The target is a polymerase nucleotidyl transferase domain-containing protein from unclassified Deltaproteobacteria, possibly just one domain of it. Its site spans helices, strands and loops, and the binder is a 113-residue nanobody.

Target sequence: MRRMKLEKNVQKLLRVLKKEYHPEKIILFGSLPTGRVTPSSDVDLCIVKKNIPKRYWDRVKELAPILSENTDVGVDYVIWTPEEFNKELSENNFLKEEILKKGKILYECTV

Starting nanobody: QVQLQESGGGLVQPGGSLRLSCAASGTDFGYGLMGWYRQAPGKERELVASITYRGRAFYAESVEGRFTISRDNVKNTLYLQMNSLKPEDTAMYYCRDLSSQSWGQGTQVTVSS

A model of the two together, with the target as the first chain:
Amino acid sequence: MRRMKLEKNVQKLLRVLKKEYHPEKIILFGSLPTGRVTPSSDVDLCIVKKNIPKRYWDRVKELAPILSENTDVGVDYVIWTPEEFNKELSENNFLKEEILKKGKILYECTV
Amino acid sequence: QVQLQESGGGLVQPGGSLRLSCAASGTDFGYGLMGWYRQAPGKERELVASITYRGRAFYAESVEGRFTISRDNVKNTLYLQMNSLKPEDTAMYYCRDLSSQSWGQGTQVTVSS
């Protein structure tokens, strides 16, 4: 039941993010792709987007309304530029494992 | 900018426990992924634990089951509870806000008999 609710919300978020935010990449990670869903599980997204504010709080202010207006579950997210994403995953094999290898790429813009 | 200050390091015997704290301040603190890193002498700095804003934790295999990362978003504080400490855990431990790319100054943990 929780898994199905999370999956429904993921599909909705994917549509709205592509339409209204235009990221380069959306990756689902955490409990849903690993199958370790509990009643308190949230949706975990790694969002990669060009041309976002340098201050992280300003990124949150842009994105949070889009997510909150389109879900009825908690959404945990990280918002990085492509450069930040590549840097963090290259320097942190543990994060690369959790986000990229165990995660699921939901959307990737091909130029 | 996020400013990070670690505390709670020290000398402990094998099997002992320590709790590290990281006080975060500034305008950009803690909205993203935060983590604890460590660097042993002669080794590369490594991520040992990370936590999302809403509390989802991730651990390196070497510390899983022994370390617990947590955060208090009201106090803007990140914690690392370290149990069953081993000599291999001896390192300088750093707090990092991965979203703002900020680093703390480090706190030394020494596990020795």

The target's site includes acidic Asp42, Asp44 and Asp76, the stretch Arg55, Tyr56 and Trp57, and a mixed surface containing Trp80, Glu88, Phe94, Leu95 and Glu98. Numbering runs sequentially along each chain and follows no antibody scheme.

Every structure here, like every gain, loss or tie, is computed rather than measured. Each candidate makes one or more swaps in the current lead, initially the starting nanobody, and is compared with it.

## Candidate 1

Problem: What does R54F + S99A, in CDR2 and CDR3, do?

Solution: It is predicted to destabilize the complex. Binder Arg54 forms a salt bridge with target Asp42, which phenylalanine cannot do, and binder Ser99 rests against target Tyr56. The candidate has no reliable placement, so its new contacts are unknown.

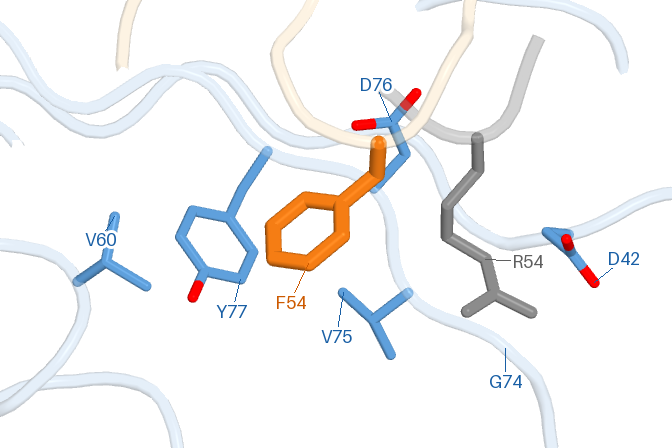
R54F near target Asp42 and Asp76, with the old side chain gray, the new one orange and target residues blue. In every panel, a dashed line is a polar contact in that particular model; the text follows the consensus of the predictions, so the two can differ.

## Candidate 2

Problem: How does Y31F + L33R + G55N + S99D, spanning all three CDRs, fare?

Solution: The result is a predicted loss. In the current lead, binder Tyr31 lies against target Tyr56 and Trp57, and binder Leu33 against target Trp80 and Leu95. New charges at binder positions 33 and 99 may suit their largely nonpolar neighbours poorly, but the pose is uncertain and no swap is isolated.

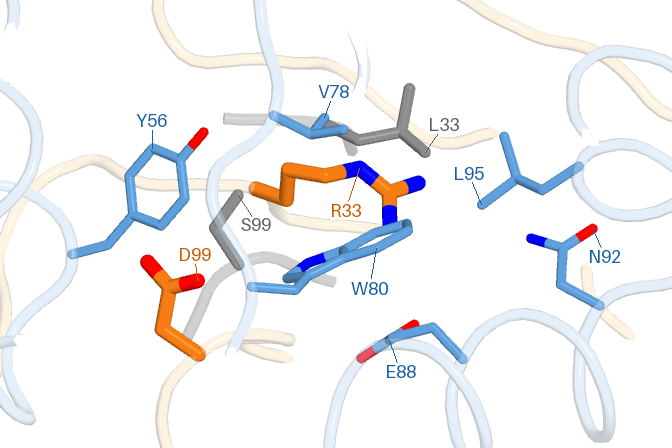
L33R and S99D among target Tyr56, Trp80 and Leu95.

## Candidate 3

Problem: What follows from T52R alone in CDR2?

Solution: This swap is predicted to destabilize the complex. Binder Thr52 nestles against target Asp76 and hydrogen-bonds to it. Arginine offers a complementary charge, yet no dependable pose emerges, suggesting that it is too long for this spot.

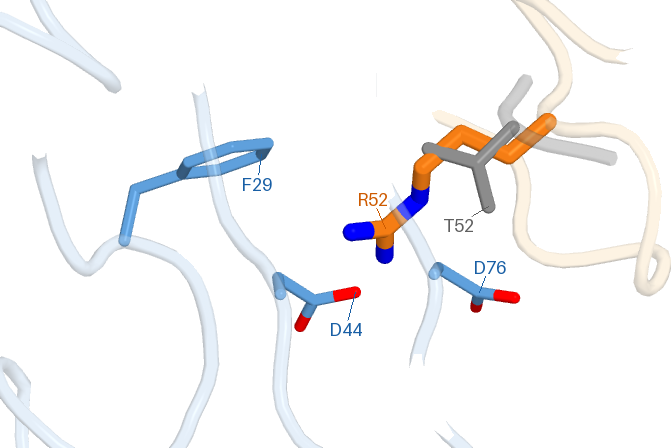
T52R beside target Phe29, Asp44 and Asp76.

## Candidate 4

Problem: What does T27D + S100A, in CDR1 and CDR3, do?

Solution: It is predicted to stabilize the complex and becomes the current lead. Binder Thr27 only grazes the target, whereas Asp27 forms a salt bridge with target Arg55. Binder Asp28 gains a hydrogen bond to the target's Trp57 backbone, while binder Gln101 loses its bond to target Glu88. Position 100 makes no lasting contact either way, so the charge pairing is a plausible cause, though untested alone.

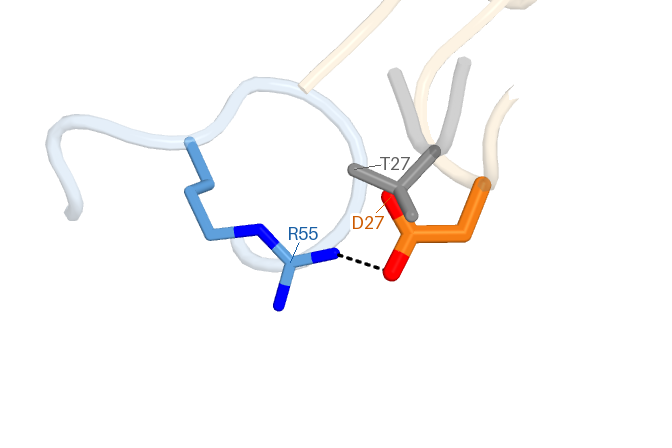
T27D beside target Arg55.

## Candidate 5

Problem: How does L98I in CDR3 compare?

Solution: Predicted stability is essentially unchanged, and the swap is not kept. Binder Leu98 skims target Trp80, Glu88 and Leu95, while isoleucine settles against Trp80 and Glu88. Neighbouring CDR3 residues gain contacts, but binder Leu33 and Phe58 lose some packing, perhaps cancelling the benefit.

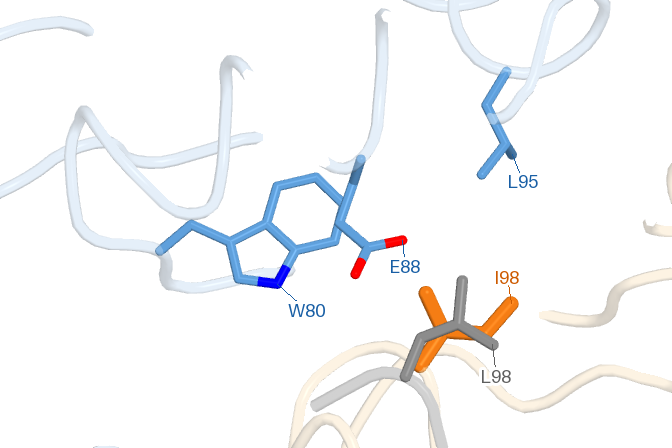
L98I near target Trp80, Glu88 and Leu95.

## Candidate 6

Problem: What comes of Y31F + R54Y + F58I + S99A, across the CDRs?

Solution: A large loss is predicted. The swaps remove the binder's Tyr31 and Ser99 hydroxyls, its Arg54 charge, and the Phe58 ring that meets target Phe29, Phe94, Leu95 and Glu98. Any of these could matter, and the candidate cannot be placed with confidence.

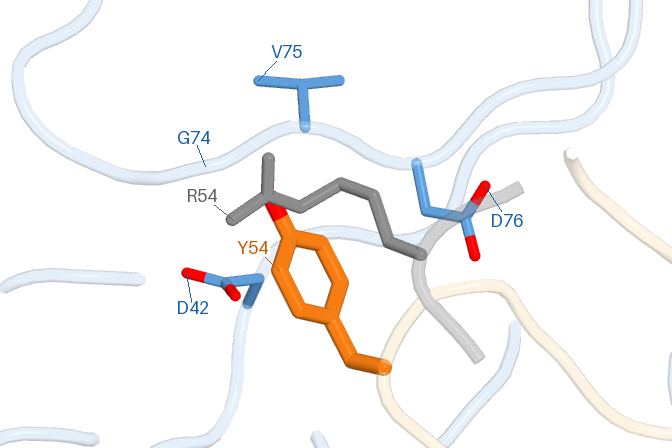
R54Y near target Asp42, Gly74 and Asp76.

## Candidate 7

Problem: What is the effect of Y31V alone in CDR1?

Solution: It is predicted to destabilize the complex. Like the binder's tyrosine, valine touches target Tyr56 and Trp57, and it also reaches target Val60. Contacts shift elsewhere too, without clearly explaining the loss. A broad, hydroxyl-bearing ring may fit this aromatic surface better than a small branched group.

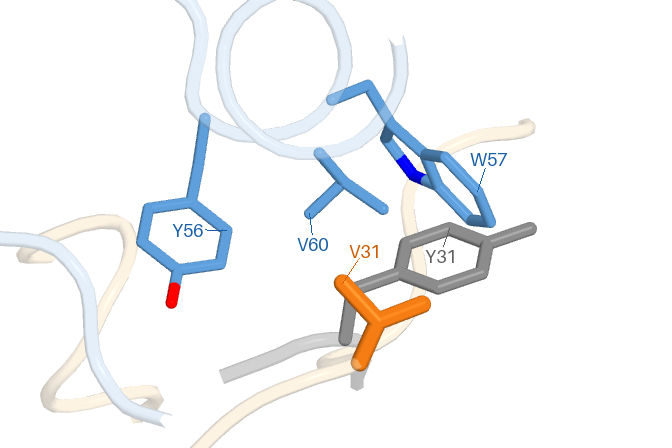
Y31V beside target Tyr56, Trp57 and Val60.

## Candidate 8

Problem: How does the CDR1 pair D27S + D28L fare?

Solution: The pair brings a predicted loss. Serine cannot keep binder Asp27's salt bridge to target Arg55, and leucine's side chain cannot copy binder Asp28's hydrogen bond to the target's Trp57 backbone. Removing these acids probably costs an anchor, although the new pose is unresolved.

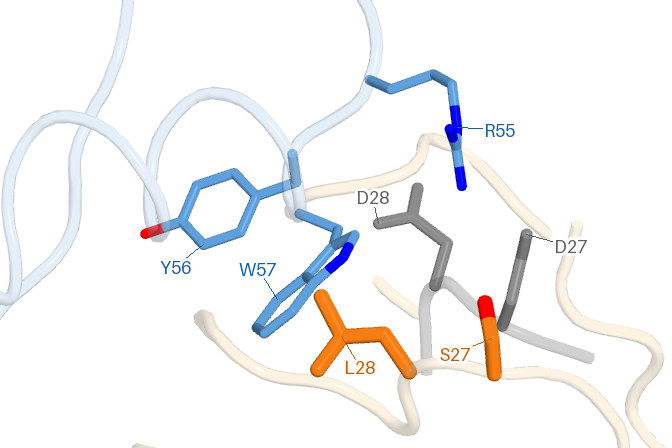
D27S and D28L, laid onto the current lead's pose, near target Arg55, Tyr56 and Trp57.

## Candidate 9

Problem: What does D28W + R54F, in CDR1 and CDR2, do?

Solution: It is predicted to destabilize the complex. Aromatic rings replace the binder side chains that bond to the target's Trp57 backbone and Asp42. No trustworthy pose results, and added bulk seems a poor substitute for those polar links.

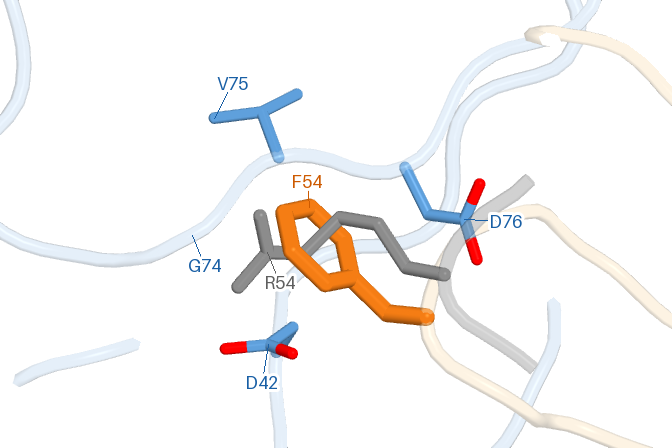
R54F beside target Asp42, Val75 and Asp76.

## Candidate 10

Problem: What comes of F29S + Y53R + F58V + L98I, across the CDRs?

Solution: A large predicted gain makes this the current lead. Binder Arg53 makes a backbone hydrogen bond with target Asp76, which tyrosine only brushes, and its charge may suit this acidic region. Binder Ile98 leans on target Trp80 as binder Leu33 lets go, and binder Ser99 and Gln101 gain backbone-mediated hydrogen bonds to target Trp80 and Glu84, respectively.

Binder Val58 keeps target Glu98 but gives up much of the old ring's packing, while position 29 has no stable contact before or after. No single swap earns the credit, and L98I alone is neutral in candidate 5.

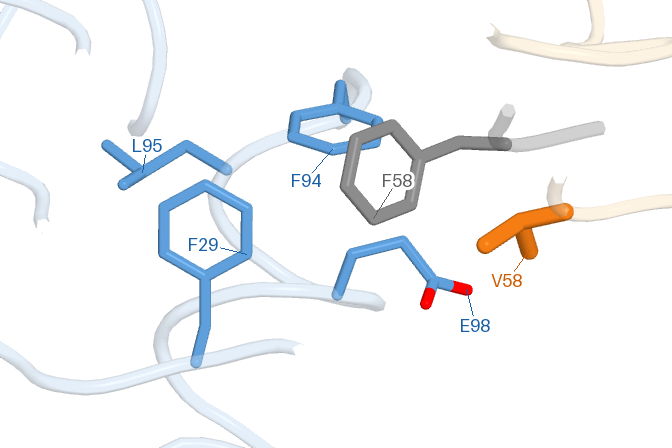
F58V among target Phe29, Phe94, Leu95 and Glu98.

## Candidate 11

Problem: How does Y31L + S50M + R54S + S99G, touching every CDR, compare?

Solution: It is predicted to destabilize the complex greatly. Binder positions 31 and 99 both lose target Tyr56, as does binder Asp28. Binder Ser54 hydrogen-bonds to target Asp42 and Asp76 but lacks arginine's packing on target Gly74 and Val75. Binder position 50 trades target Phe94 for Leu95 and Glu98. The retreat from Tyr56 may outweigh the new contacts.

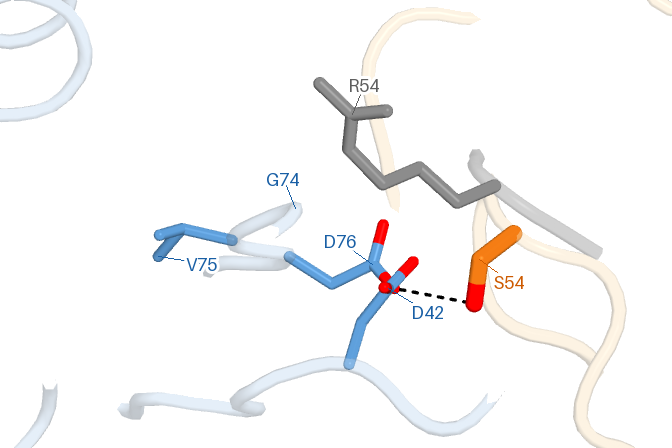
R54S near target Asp42, Gly74, Val75 and Asp76.

## Candidate 12

Problem: What follows from D27T + Y31F + S99G + A100S, in CDR1 and CDR3?

Solution: The predicted loss is large. Binder Thr27 touches target Trp57 but forfeits the salt bridge to target Arg55. Binder positions 28, 31 and 99 all release target Tyr56, and binder Ser100's new contact with that ring apparently cannot compensate.

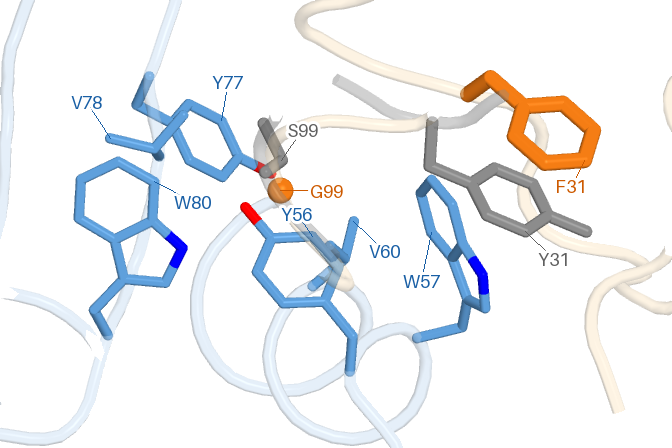
S99G and Y31F near target Tyr56, Trp57 and Trp80.

## Candidate 13

Problem: What does T52N + R54F + I98F + S99A, in CDR2 and CDR3, do?

Solution: It is predicted to destabilize the complex sharply. Binder Thr52 and Arg54 both hold target Asp76, while binder Ile98 and Ser99 engage target Trp80. Disturbing both patches together may be too much, but the new arrangement is too uncertain to read.

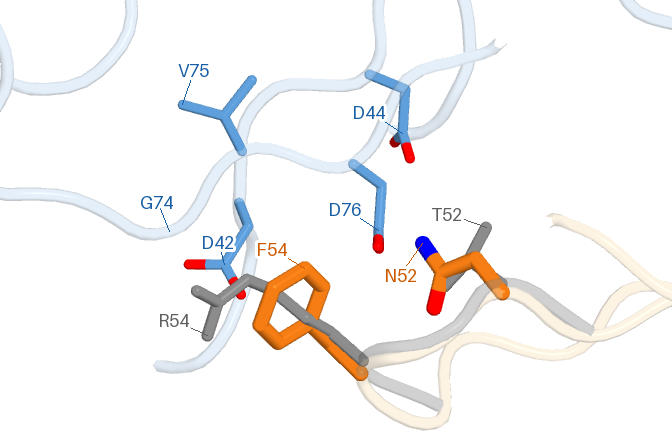
R54F and T52N, laid onto the current lead's pose, near target Asp42, Asp44 and Asp76.

## Candidate 14

Problem: How does Y31A + S99G, in CDR1 and CDR3, fare?

Solution: It gives a large predicted loss. Both original binder residues press against target Tyr56, and Tyr31 also covers target Trp57. Trimming them presumably leaves those rings unsupported, though no reliable pose confirms this.

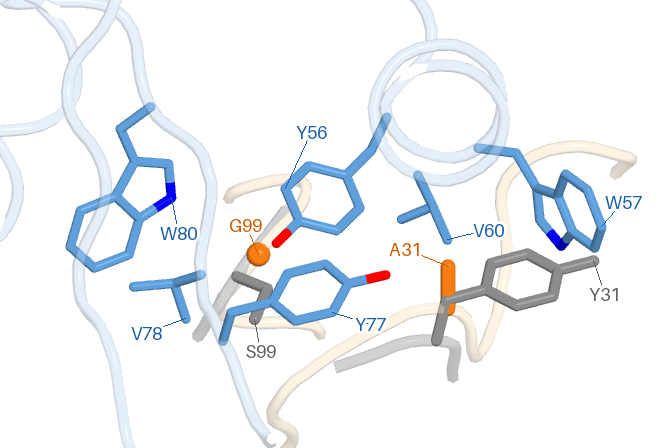
Y31A and S99G beside target Tyr56, Trp57 and Trp80.

## Candidate 15

Problem: What comes of L33R + R54S + R96F + A100P, across the CDRs?

Solution: A large loss is predicted. The binder gives up Arg96's salt bridge to target Glu88, shortens residue 54 beside target Asp76, and puts a charge where its Leu33 meets target Val78. Proline may also constrain CDR3. With the placement unresolved, these possible causes cannot be separated.

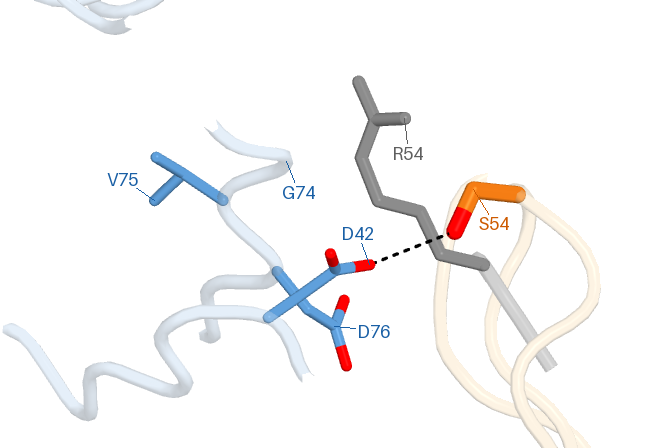
R54S beside target Asp42, Gly74 and Asp76.

## Candidate 16

Problem: What is the effect of S50F alone in CDR2?

Solution: It is predicted to stabilize the complex and joins the current lead. Binder Ser50 reaches only target Phe94, while phenylalanine extends to target Leu95 and Glu98 as well. The ring probably fills space against this largely hydrophobic helical patch. Methionine's merit here stays unknown, since it comes with other swaps in candidate 11.

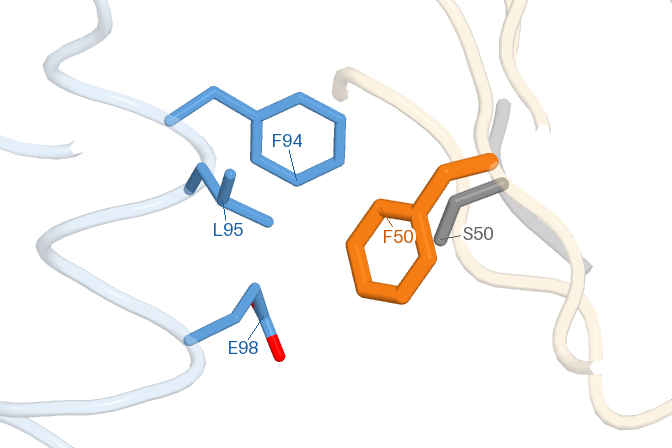
S50F beside target Phe94, Leu95 and Glu98.

## Candidate 17

Problem: How does R54K in CDR2 compare?

Solution: The swap is a predicted loss. Binder Lys54 keeps the backbone hydrogen bond to target Asp76 but lacks arginine's salt bridge and packing with target Asp42. Positive charge alone seems insufficient, and arginine's longer reach and broad guanidinium group may be what fits.

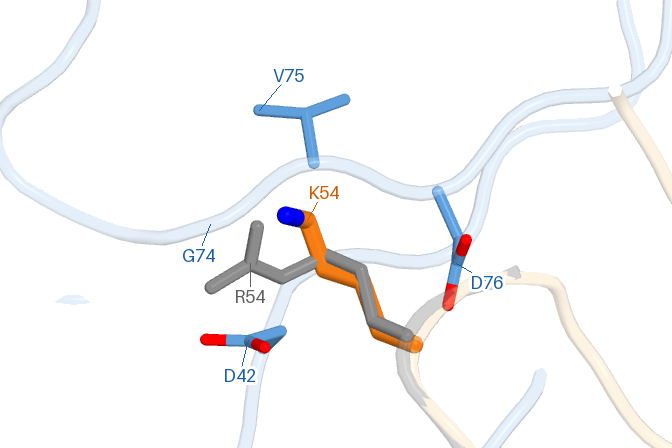
R54K near target Asp42, Val75 and Asp76.

## Candidate 18

Problem: What does R53L + S99I, in CDR2 and CDR3, do?

Solution: It is predicted to destabilize the complex greatly. Binder Leu53 scarcely meets target Asp76 and loses the backbone hydrogen bond there. Binder Ile99 touches target Tyr56, Val78 and Trp80, but its backbone no longer bonds to Trp80. Side chains can shift a loop's backbone, and the added nonpolar contact apparently does not repay the cost.

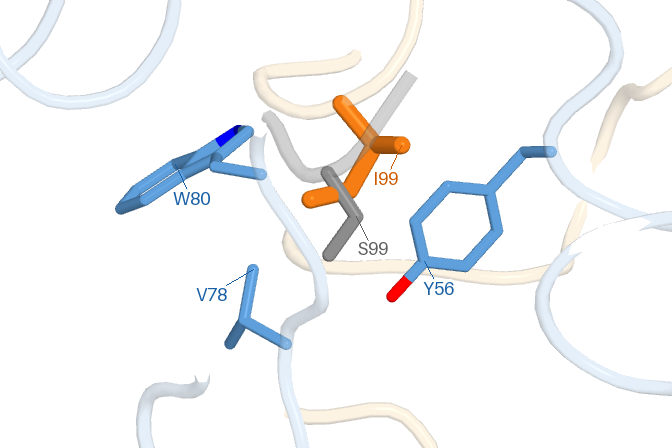
S99I among target Tyr56, Val78 and Trp80.

## The resulting design

The best design overall is candidate 16, a large predicted gain over the start. It carries T27D + F29S + S50F + Y53R + F58V + L98I + S100A.

Final nanobody: QVQLQESGGGLVQPGGSLRLSCAASGDDSGYGLMGWYRQAPGKERELVAFITRRGRAVYAESVEGRFTISRDNVKNTLYLQMNSLKPEDTAMYYCRDISAQSWGQGTQVTVSS

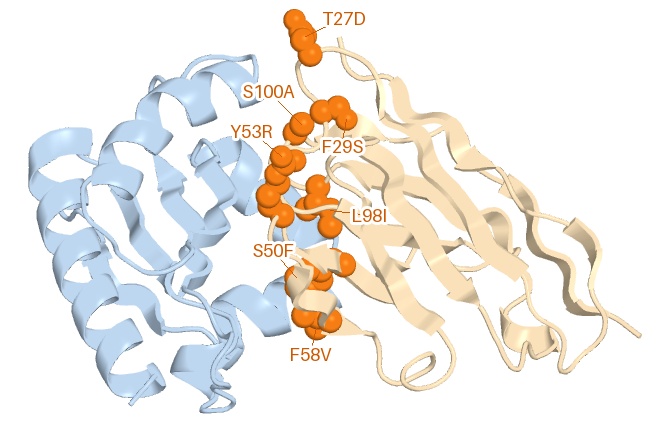
The whole final complex, with the target pale blue, the binder pale orange and side chains that differ from the start as orange spheres.

In the binder's CDR1, the predictions favor acids at 27 and 28 facing target Arg55 and the nearby backbone, with tyrosine at 31 against target Tyr56 and Trp57. In CDR2, they favor phenylalanine at 50 against target Phe94 and Leu95, compact, polar threonine at 52, and arginines at 53 and 54 toward target Asp76 and Asp42. In CDR3, the favored design has Arg96 paired with target Glu88, hydrophobic Ile98 on target Trp80, and small Ser99 between target Tyr56 and Trp80.

Single swaps give the clearest evidence, supporting binder Phe50 and arguing against valine at 31, arginine at 52 and even lysine at 54. Combined swaps suggest, less firmly, avoiding removal of the CDR1 acids, a charge at 33, an aromatic ring at 54, and changes that pull the binder away from target Tyr56.